The target was ribosomal RNA large subunit methyltransferase H from Mycoplasmopsis pulmonis.

Target sequence: MKINIISVGTLSKEFQVIFDDYIKKINFYSNVNLIKIKEFKSNNKDLIIKNETMAILEKIPKNSKVFLCSLNAEQYSSEKFALFLQEDNISFVIGGSHGVDEKMFKGAWKINFSKMTFPHQLFHLMLIEQIYRGFSILNNKIYHK

Starting minibinder sequence: MEKIIKAIREGLKLFGDEEQAEEVIEKLEEKGYLKYFESIEEFFNDDSEETLDLIRRIAIAFYIEYIKQ

A model of the two together, with the target as the first chain:
């Protein structure tokens, strides 16, 4: 099975180390493809959102099931999230600091990790930890317990 | 919250002394960053060593990136 992680921006050194460790664990269960989108620099928030959304949409593989990280989404248990990992080709989308134009992601499932807005780099870690936890659940591993 | 603070303190002791760990915890609280770890704990609803280790690593990364600078 294939997992595409499409994200805007870069992680600082300390966050990147944690992220990379989890990517190695996830690669045991799947073929992970990391797709980095360059931040759009502008004083206009709406222009940032528009350009980053369009760049993300261009990179989503056509045959993948799309999951959008969104504060407007239902918060799923780790067990429920694990069921999503049974798809053959999955794309997880992490927008930039200002978010994305969610209306442009028709047919995407929306997921959330918190009742509050996290700093952008923390969203990356929440996602990849949940992916690893989901595979651990599907394979009946101790990690989740 | 006490579980999270204990985990952060224990992790920081492995990389420094107890005074440094308390200073990091104090600064994380002062800046309002401990709320993120509480939200993470609530979301995972899990106190496994691996989850606590992740929380400790995130706390250290937060301190270096957003406070120490």
């Amino acid at each position: 099975m294939k997992i595409n992680i499409i994200s805007v921006g870069t992680l600082s050194k300390e966050f990147q180390v944690i992220f990379d460790d989890y990517i190695k664990k996830i690669n045991f269960y799947s073929n992970v493809n990391l797709i980095k989108i360059k931040e759009f620099k502008s004083n206009n928030k709406d222009l940032i959102i528009k350009n980053e959304t369009m760049a993300i949409l261009e990179k989503i593989p056509k045959n993948s099931k799309v999951f959008l990280c969104s504060l407007n989404a239902e918060q799923y248990s780790s067990e429920k999230f694990a069921l999503f990992l049974q798809e053959d080709n999955i794309s997880f989308v992490i927008g930039g600091s200002h978010g994305v134009d969610e209306k442009m992601f028709k047919g995407a499932w929306k997921i959330n990790f918190s009742k509050m807005t996290f700093p952008h780099q923390l969203f990356h870690l929440m996602l990849i930890e949940q992916i690893y936890r989901g595979f651990s659940i599907l394979n009946n591993k101790i990690y989740h317990k | 919250m006490e579980k999270i603070i204990k985990a952060i303190r224990e992790g920081l002791k492995l990389f420094g002394d107890e005074e440094q760990a308390e200073e990091v915890i104090e600064k994380l609280e002062e800046k309002g960053y401990l709320k993120y770890f509480e939200s993470i704990e609530e979301f995972f609803n899990d106190d496994s060593e691996e989850t606590l280790d992740l929380i400790r690593r995130i706390a250290i990364a937060f301190y270096i990136e957003y406070i120490k600078q």

All structures and binding effects described here were model predictions, and experiments might show otherwise.

## Design 1

Relative to the starting sequence, Ile40→Met/Phe44→Val/Ile58→Phe/Tyr66→Arg was predicted to bind far worse. Both original isoleucines had rested against target Leu122, while binder Phe44 met target Glu129 and binder Tyr66 hydrogen-bonded to target Gln121. The variant could not be placed reliably, and no single substitution could be blamed. The starting design remained the parent sequence.

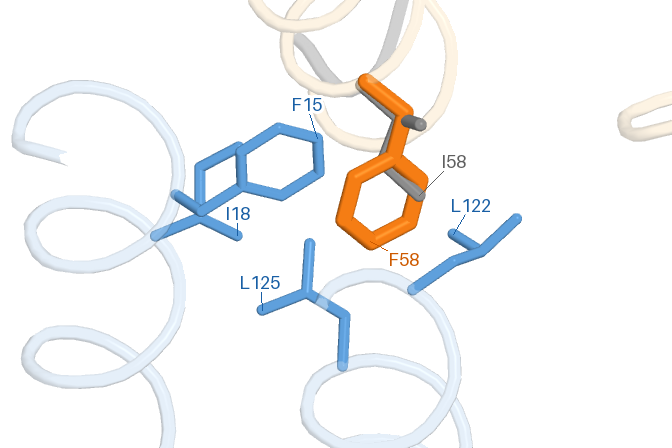
Ile58→Phe is overlaid on the parent's pose, with the old side chain gray, the new one orange, and target Phe15, Ile18, Leu122 and Leu125 blue. Only one of the repeated predictions is pictured each time, with dashes for its possible hydrogen bonds; the description keeps to bonds found in a majority of the models.

## Design 2

With Leu54→Phe, the binder was predicted to hold the target much more tightly. The leucine, in helix 4, had touched target Tyr22 and Glu129. Phenylalanine kept both and also reached target Leu125 and Met126, suggesting that its ring filled a hydrophobic recess that leucine had left partly empty. Binder Glu65 also gained hydrogen bonds to the target backbone. This design became the parent sequence.

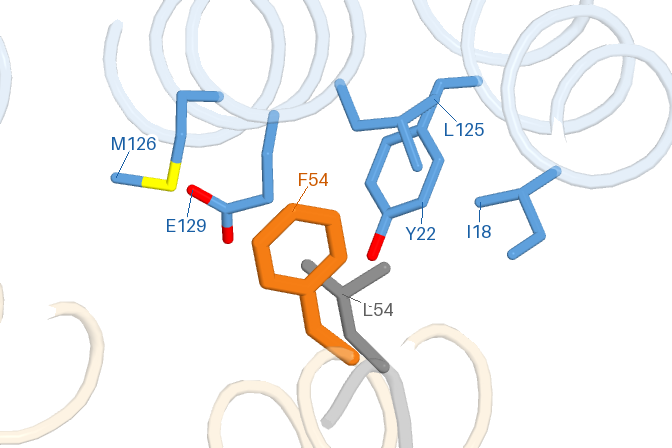
Leu54→Phe is shown with target Ile18, Tyr22, Leu125, Met126 and Glu129.

## Design 3

Introducing Tyr36→Leu kept the predicted affinity about the same. In helix 3, the tyrosine had covered target Met116, Phe118, Pro119 and Leu122, whereas leucine retained only Met116 and Phe118. A smaller hydrophobic group apparently sufficed, although new contacts from helix 4 may have compensated. The parent sequence kept its tyrosine.

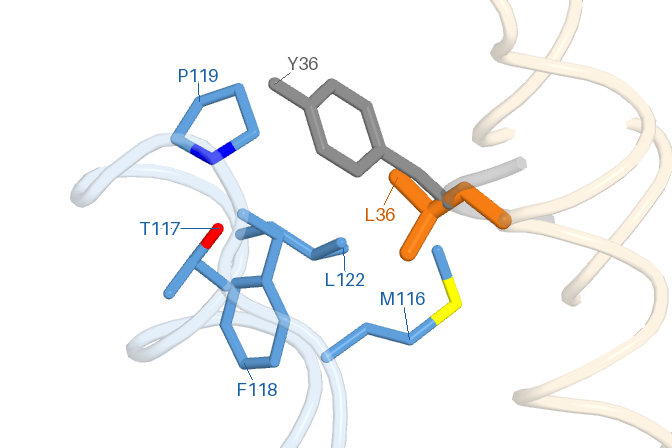
Tyr36→Leu is shown with target Met116, Phe118, Pro119 and Leu122.

## Design 4

The Ser39→Arg/Ile40→Leu/Phe44→Asn/Arg57→Ala variant showed far poorer predicted binding and was discarded. In the parent, Ser39 had hydrogen-bonded to target Ser114, Arg57 had formed a salt bridge with target Asp21, and Ile40 and Phe44 had both met target Met126. Disturbing polar and nonpolar contacts together probably cost too much, but no dependable pose emerged to show how.

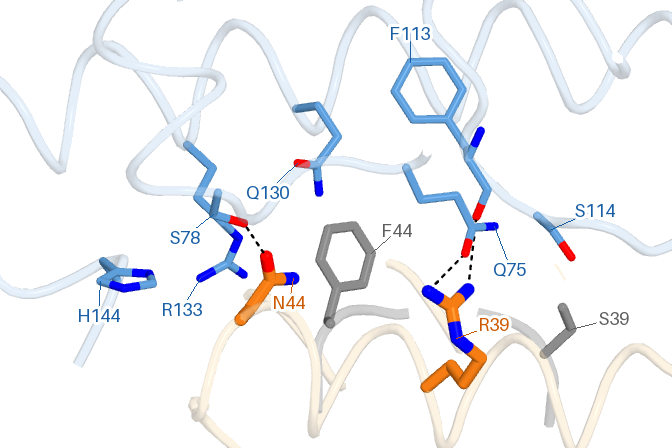
Phe44→Asn and Ser39→Arg are shown with target Gln75, Phe113, Ser114, Gln130 and Arg133.

## Design 5

Introducing Phe43→Thr/Phe54→Lys/Arg57→Tyr/Ala61→Asn greatly decreased the computed affinity and left the binding geometry uncertain. Binder Phe43 had lain against target Gln75, Phe113, Met126 and Gln130, a surface that threonine was probably too small to cover. Lysine at binder position 54 also brought a charge to a largely hydrophobic site. Neither effect could be separated from the other substitutions.

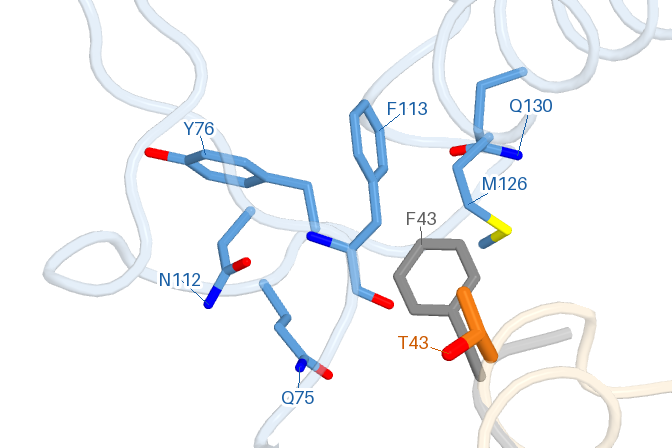
Phe43→Thr is overlaid on the parent's pose beside target Gln75, Phe113, Met126 and Gln130.

## Design 6

Once Phe54→Ser/Glu65→Asp was introduced, the modelled interaction weakened sharply. Serine hydrogen-bonded to target Tyr22 but replaced none of the ring's packing. The shorter aspartate bonded to target Ser12 instead of the backbone of target Lys13 and Glu14. The new hydrogen bonds seemed a poor exchange for buried nonpolar surface, though either substitution could have contributed.

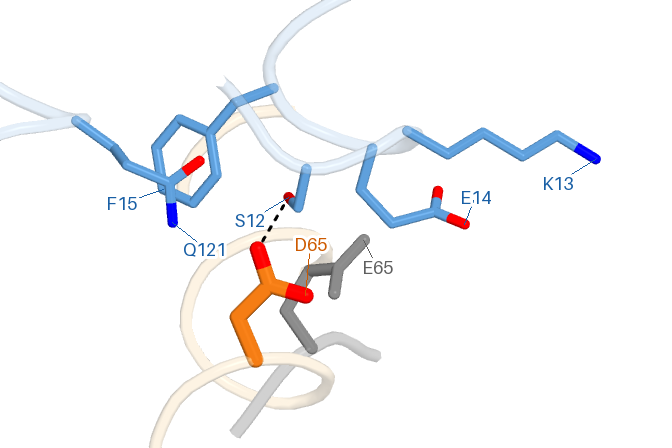
Glu65→Asp is shown with target Ser12, Lys13, Glu14 and Phe15.

## Design 7

Compared with the parent sequence, Ile64→Lys was predicted to be roughly equivalent, and it was not retained. Both side chains, near the end of helix 4, leaned against target Glu14. Lysine formed no salt bridge despite its complementary charge, perhaps because water competed well for the charged groups.

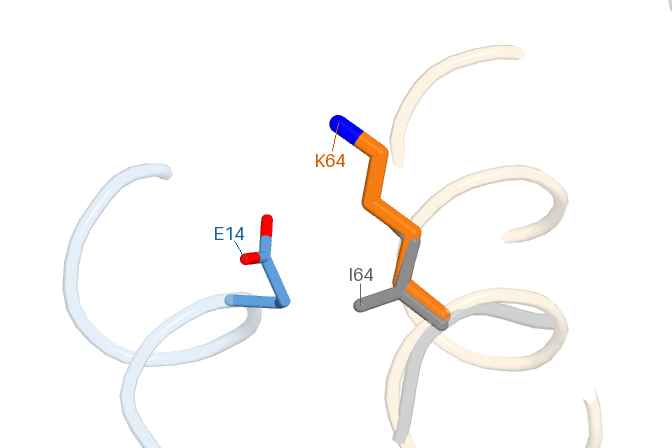
Ile64→Lys is shown with target Glu14.

## Design 8

With Phe44→Leu, binding was expected to be on par with that of the parent sequence, which stayed in place. The helix 3 phenylalanine had contacted target Met126, Glu129, Gln130 and Arg133, and leucine kept only Glu129. The ring's wider reach therefore appeared to add little.

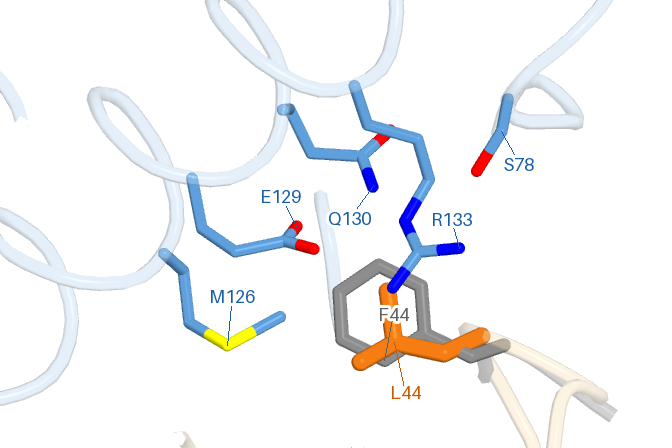
Phe44→Leu is shown with target Met126, Glu129, Gln130 and Arg133.

## Design 9

Introducing Ala61→Arg lowered the predicted affinity. Arginine preserved the alanine's contacts with target Glu14 and Phe15, reached target Ile18 and formed a salt bridge with Glu14, so its own contacts did not explain the result. One helical turn away, however, binder Glu65 lost its contact with target Ser12 and its hydrogen bond to the backbone of target Lys13. The bulky side chain may have unsettled its neighbours.

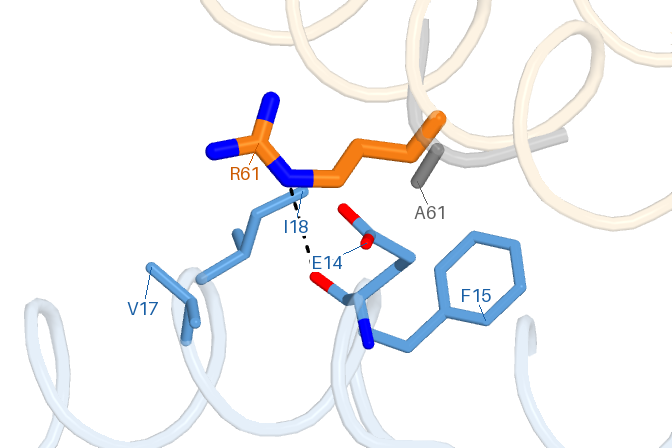
Ala61→Arg is shown with target Glu14, Phe15, Val17 and Ile18.

## Design 10

The Ile40→Glu/Asp47→Glu variant showed poorer computed binding. Binder Ile40 had nestled among target Phe118, Leu122 and Met126, but glutamate left that patch and merely grazed target Lys115. Binder position 47, in a loop, had little contact before or after. The cost of burying a carboxylate at position 40 was thus the likelier cause, though it was not tested alone.

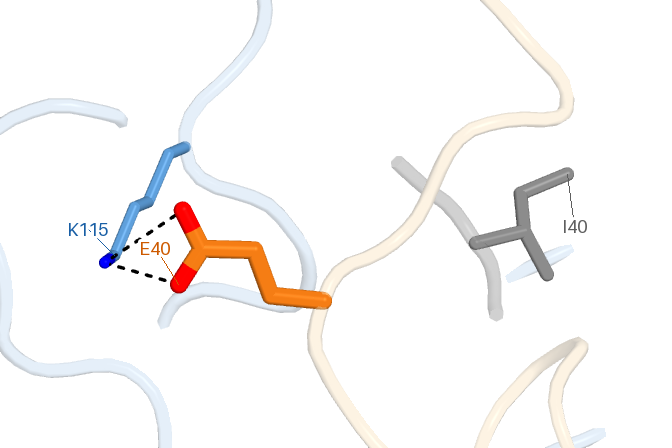
Ile40→Glu is shown with target Lys115, the parent overlaid on the new pose.

## Design 11

Introducing Tyr36→Asp/Glu50→Met decreased the modelled affinity. Aspartate stayed against target Phe118 and Pro119 but lost Met116 and Leu122, while binder position 50 moved from target Tyr143 to Arg133. Since leucine had been tolerated at position 36, charge on this nonpolar patch seemed a more plausible problem than reduced size, although the methionine's share was unknown.

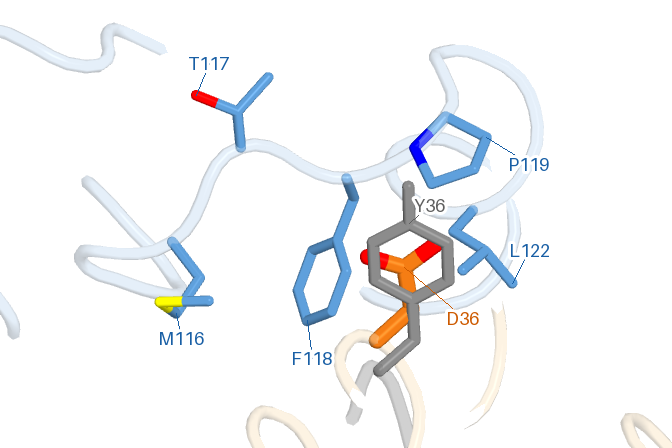
Tyr36→Asp is shown with target Met116, Phe118, Pro119 and Leu122.

## Design 12

Once Phe44→Pro was introduced, the predicted interaction weakened. Proline made no lasting contact with the target, and binder Ile40 and Phe54 lost touch with target Leu122 and Met126, respectively. Leucine had shed much of the same ring's packing without penalty, so proline, which lacks a backbone amide hydrogen, may also have distorted helix 3.

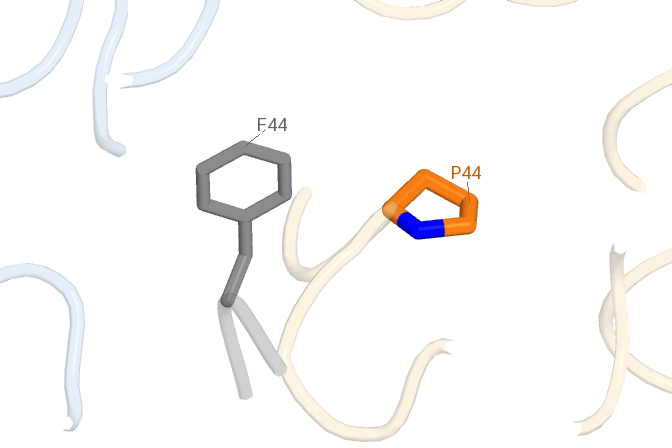
Phe44→Pro is shown with the parent overlaid on the new pose.

## Design 13

Against the parent sequence, Phe44→Tyr/Glu50→Met was predicted to bind better. Tyrosine preserved the ring's packing against target Met126, Glu129 and Arg133 and added hydrogen bonds to target Glu129 and Gln130. Methionine, in helix 4, exchanged the glutamate's contact with target Tyr143 for Tyr132 and Arg133. Both plausibly suited this partly polar surface, and neither could be credited alone. The pair joined Phe54 in the new parent sequence.

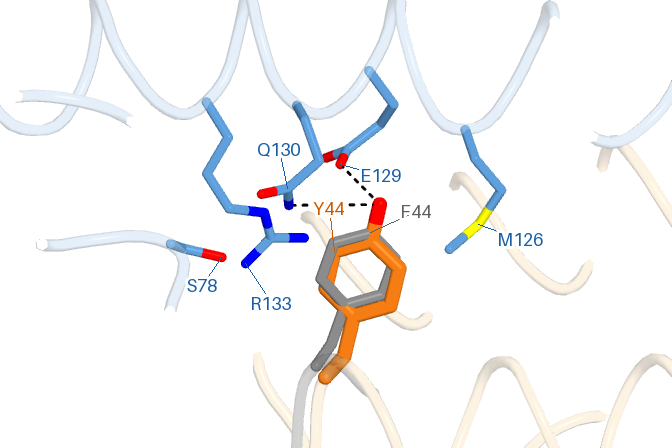
Phe44→Tyr is shown with target Met126, Glu129, Gln130 and Arg133.

## Design 14

With Tyr36→Val/Tyr44→Gln/Ile58→Leu/Ala61→Lys, binding was expected to be much looser, and no reliable pose was found. The substitutions removed the rings that had faced target Phe118 and Glu129, and placed a long cation at binder position 61, where arginine had been unfavourable. Any of these changes, or the reshaped side chain opposite target Leu122, might have contributed.

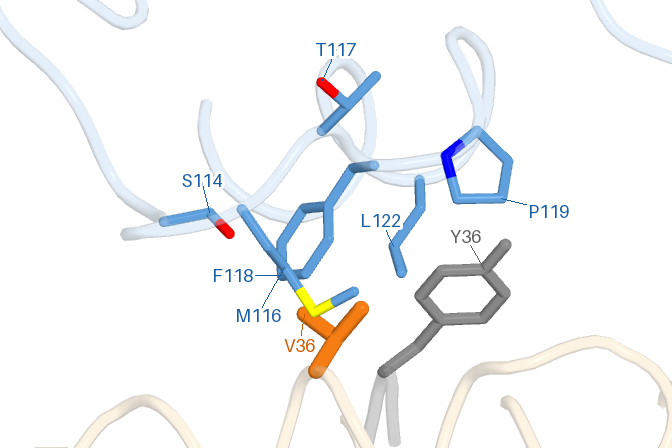
Tyr36→Val is overlaid on the parent's pose beside target Met116, Phe118, Pro119 and Leu122.

## Design 15

Introducing Leu14→Gln/Gln20→Lys/Phe62→Tyr/Glu65→Met raised the predicted affinity, and all four entered the parent sequence. Binder positions 14 and 20 made no persistent target contact before or after, and Tyr62 met target Phe15 and Leu122 just as phenylalanine had.

The clearest change was at binder position 65. Glutamate had hydrogen-bonded to the target backbone, but in doing so had held its charge close to target Glu14. Methionine gave up those bonds while still lying against target Glu14 and Phe15. Relief of the repulsion was a reasonable explanation, although no variant isolated it.

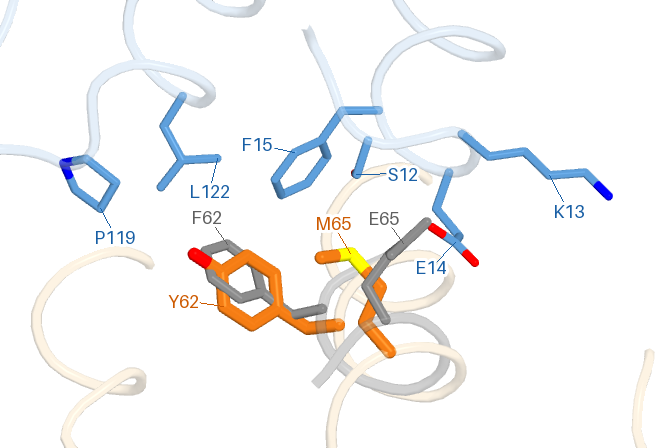
Glu65→Met and Phe62→Tyr are shown with target Lys13, Glu14, Phe15 and Leu122.

## Design 16

The Met50→Tyr/Phe54→Val variant showed far poorer modelled binding and adopted a different pose. Valine only brushed target Ile18 and Tyr22, giving up the ring's hold on target Leu125, Met126 and Glu129. Tyrosine met target Lys25 instead of Tyr132 and Arg133. The result was consistent with a need for a large hydrophobic group at binder position 54.

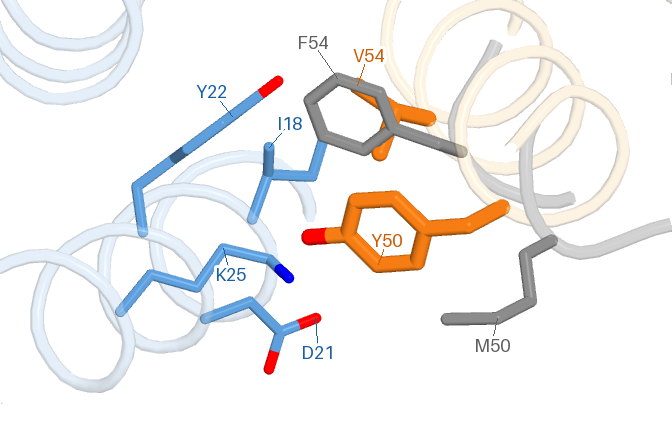
Met50→Tyr/Phe54→Val is shown with target Ile18, Asp21, Tyr22 and Lys25, the parent overlaid on the new pose.

## Design 17

Introducing Phe43→Leu/Met50→Glu/Phe54→Leu/Tyr62→Phe greatly decreased the predicted affinity. Binder Leu43 no longer reached target Phe113 or Met126, binder Leu54 fell short of target Leu125 and Met126, and binder Phe62 only skimmed target Phe15. A salt bridge from the restored glutamate to target Lys25 apparently could not offset the lost packing. Reversing Leu54→Phe probably accounted for part of the decline.

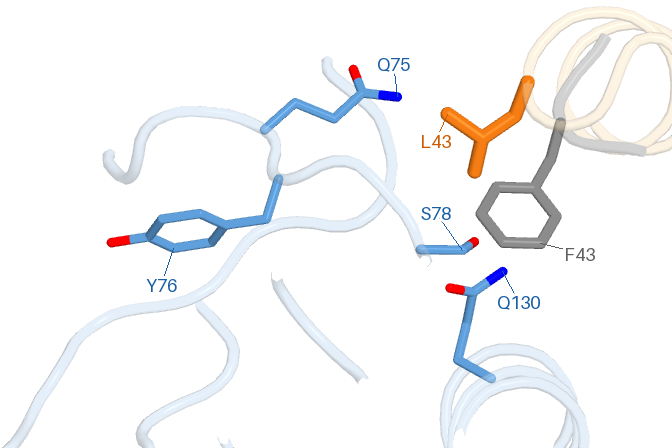
Phe43→Leu is shown with target Gln75, Tyr76, Ser78 and Gln130, the parent overlaid on the new pose.

## Design 18

Once Tyr44→Met/Phe54→Val was introduced, the computed interaction weakened severely, and the binder's placement became uncertain. Both parent rings had pressed against target Met126 and Glu129, with the tyrosine also hydrogen-bonding to the latter. Both replacements were nonpolar, which suggested that hydrophobicity without the matching size and shape was insufficient.

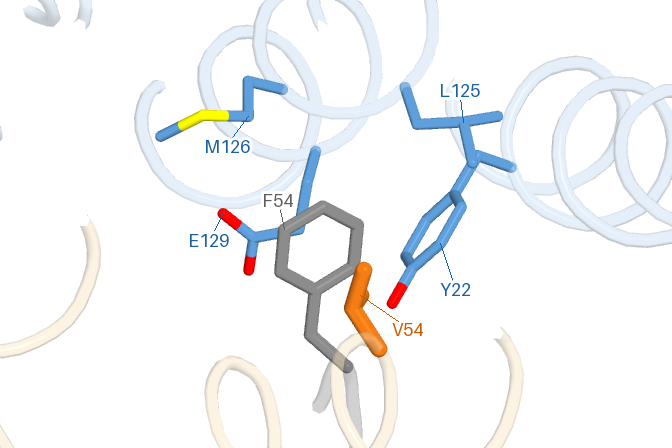
Phe54→Val is overlaid on the parent's pose beside target Tyr22, Leu125, Met126 and Glu129.

## Design 19

Relative to the parent sequence, Ser39→Thr/Tyr44→Glu/Thr51→Tyr/Ile58→Leu was predicted to bind far worse. The pose shifted, and binder positions 39, 44 and 51 lost their hydrogen bonds to target Ser114, Glu129 and Arg133, respectively. The new glutamate may have been repelled by target Glu129. Binder Leu58 added contacts with target Leu125 and Met126, but these apparently did not make up for the losses.

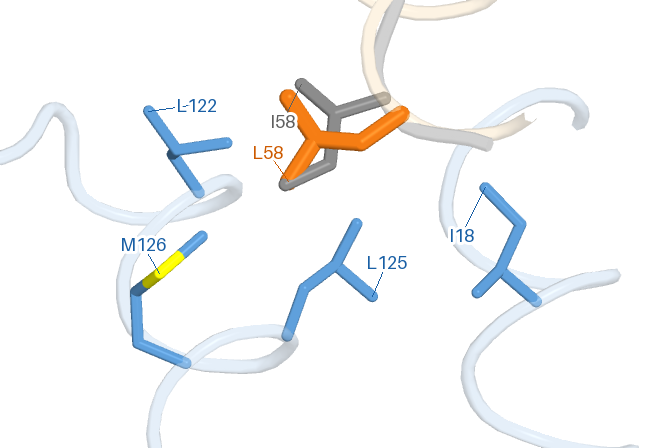
Ile58→Leu is shown with target Ile18, Leu122, Leu125 and Met126.

## What the predictions favoured

Design 15 was the best overall, with a confidently modelled interface and far better predicted binding than the start. It carried Leu14→Gln/Gln20→Lys/Phe44→Tyr/Glu50→Met/Leu54→Phe/Phe62→Tyr/Glu65→Met.

Final sequence: MEKIIKAIREGLKQFGDEEKAEEVIEKLEEKGYLKYFESIEEFYNDDSEMTLDFIRRIAIAYYIMYIKQ

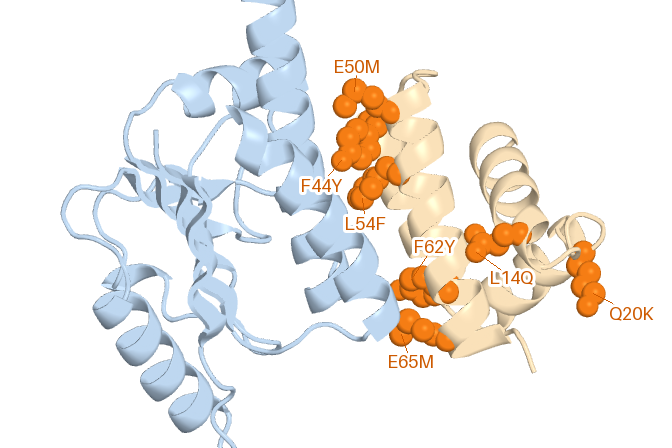
The final complex is shown with the target pale blue, the binder pale orange and the side chains that differ from the start as orange spheres.

The predictions favoured a hydrophobic face on binder helices 3 and 4 that covered target Phe118, Leu122, Leu125 and Met126. The firmest preference was for phenylalanine at binder position 54: it gave a large gain alone, and every design that replaced it fared far worse, albeit alongside other substitutions. Binder Ile40, Phe43 and Ile58 completed this core, though they were varied only in combinations. Binder position 36 accepted tyrosine or leucine. Position 44 accepted phenylalanine or leucine, and did best as a hydrogen-bonding tyrosine introduced together with Met50.

Around the core, the best model kept hydrogen bonds from binder Ser39 and Thr51 to target Ser114 and Arg133, and salt bridges from binder Asp46 and Arg57 to target Arg133 and Asp21. Near target Glu14 and Phe15, the predictions favoured a small alanine over arginine at binder position 61 and, more tentatively, an aromatic residue at 62 and an uncharged one at 65.

They argued against smaller side chains at binder positions 43 and 54, proline at 44, and charges at 36, 40, 44 or 54. In these models, a new salt bridge or hydrogen bond did not rescue any design that had given up the core's aromatic packing.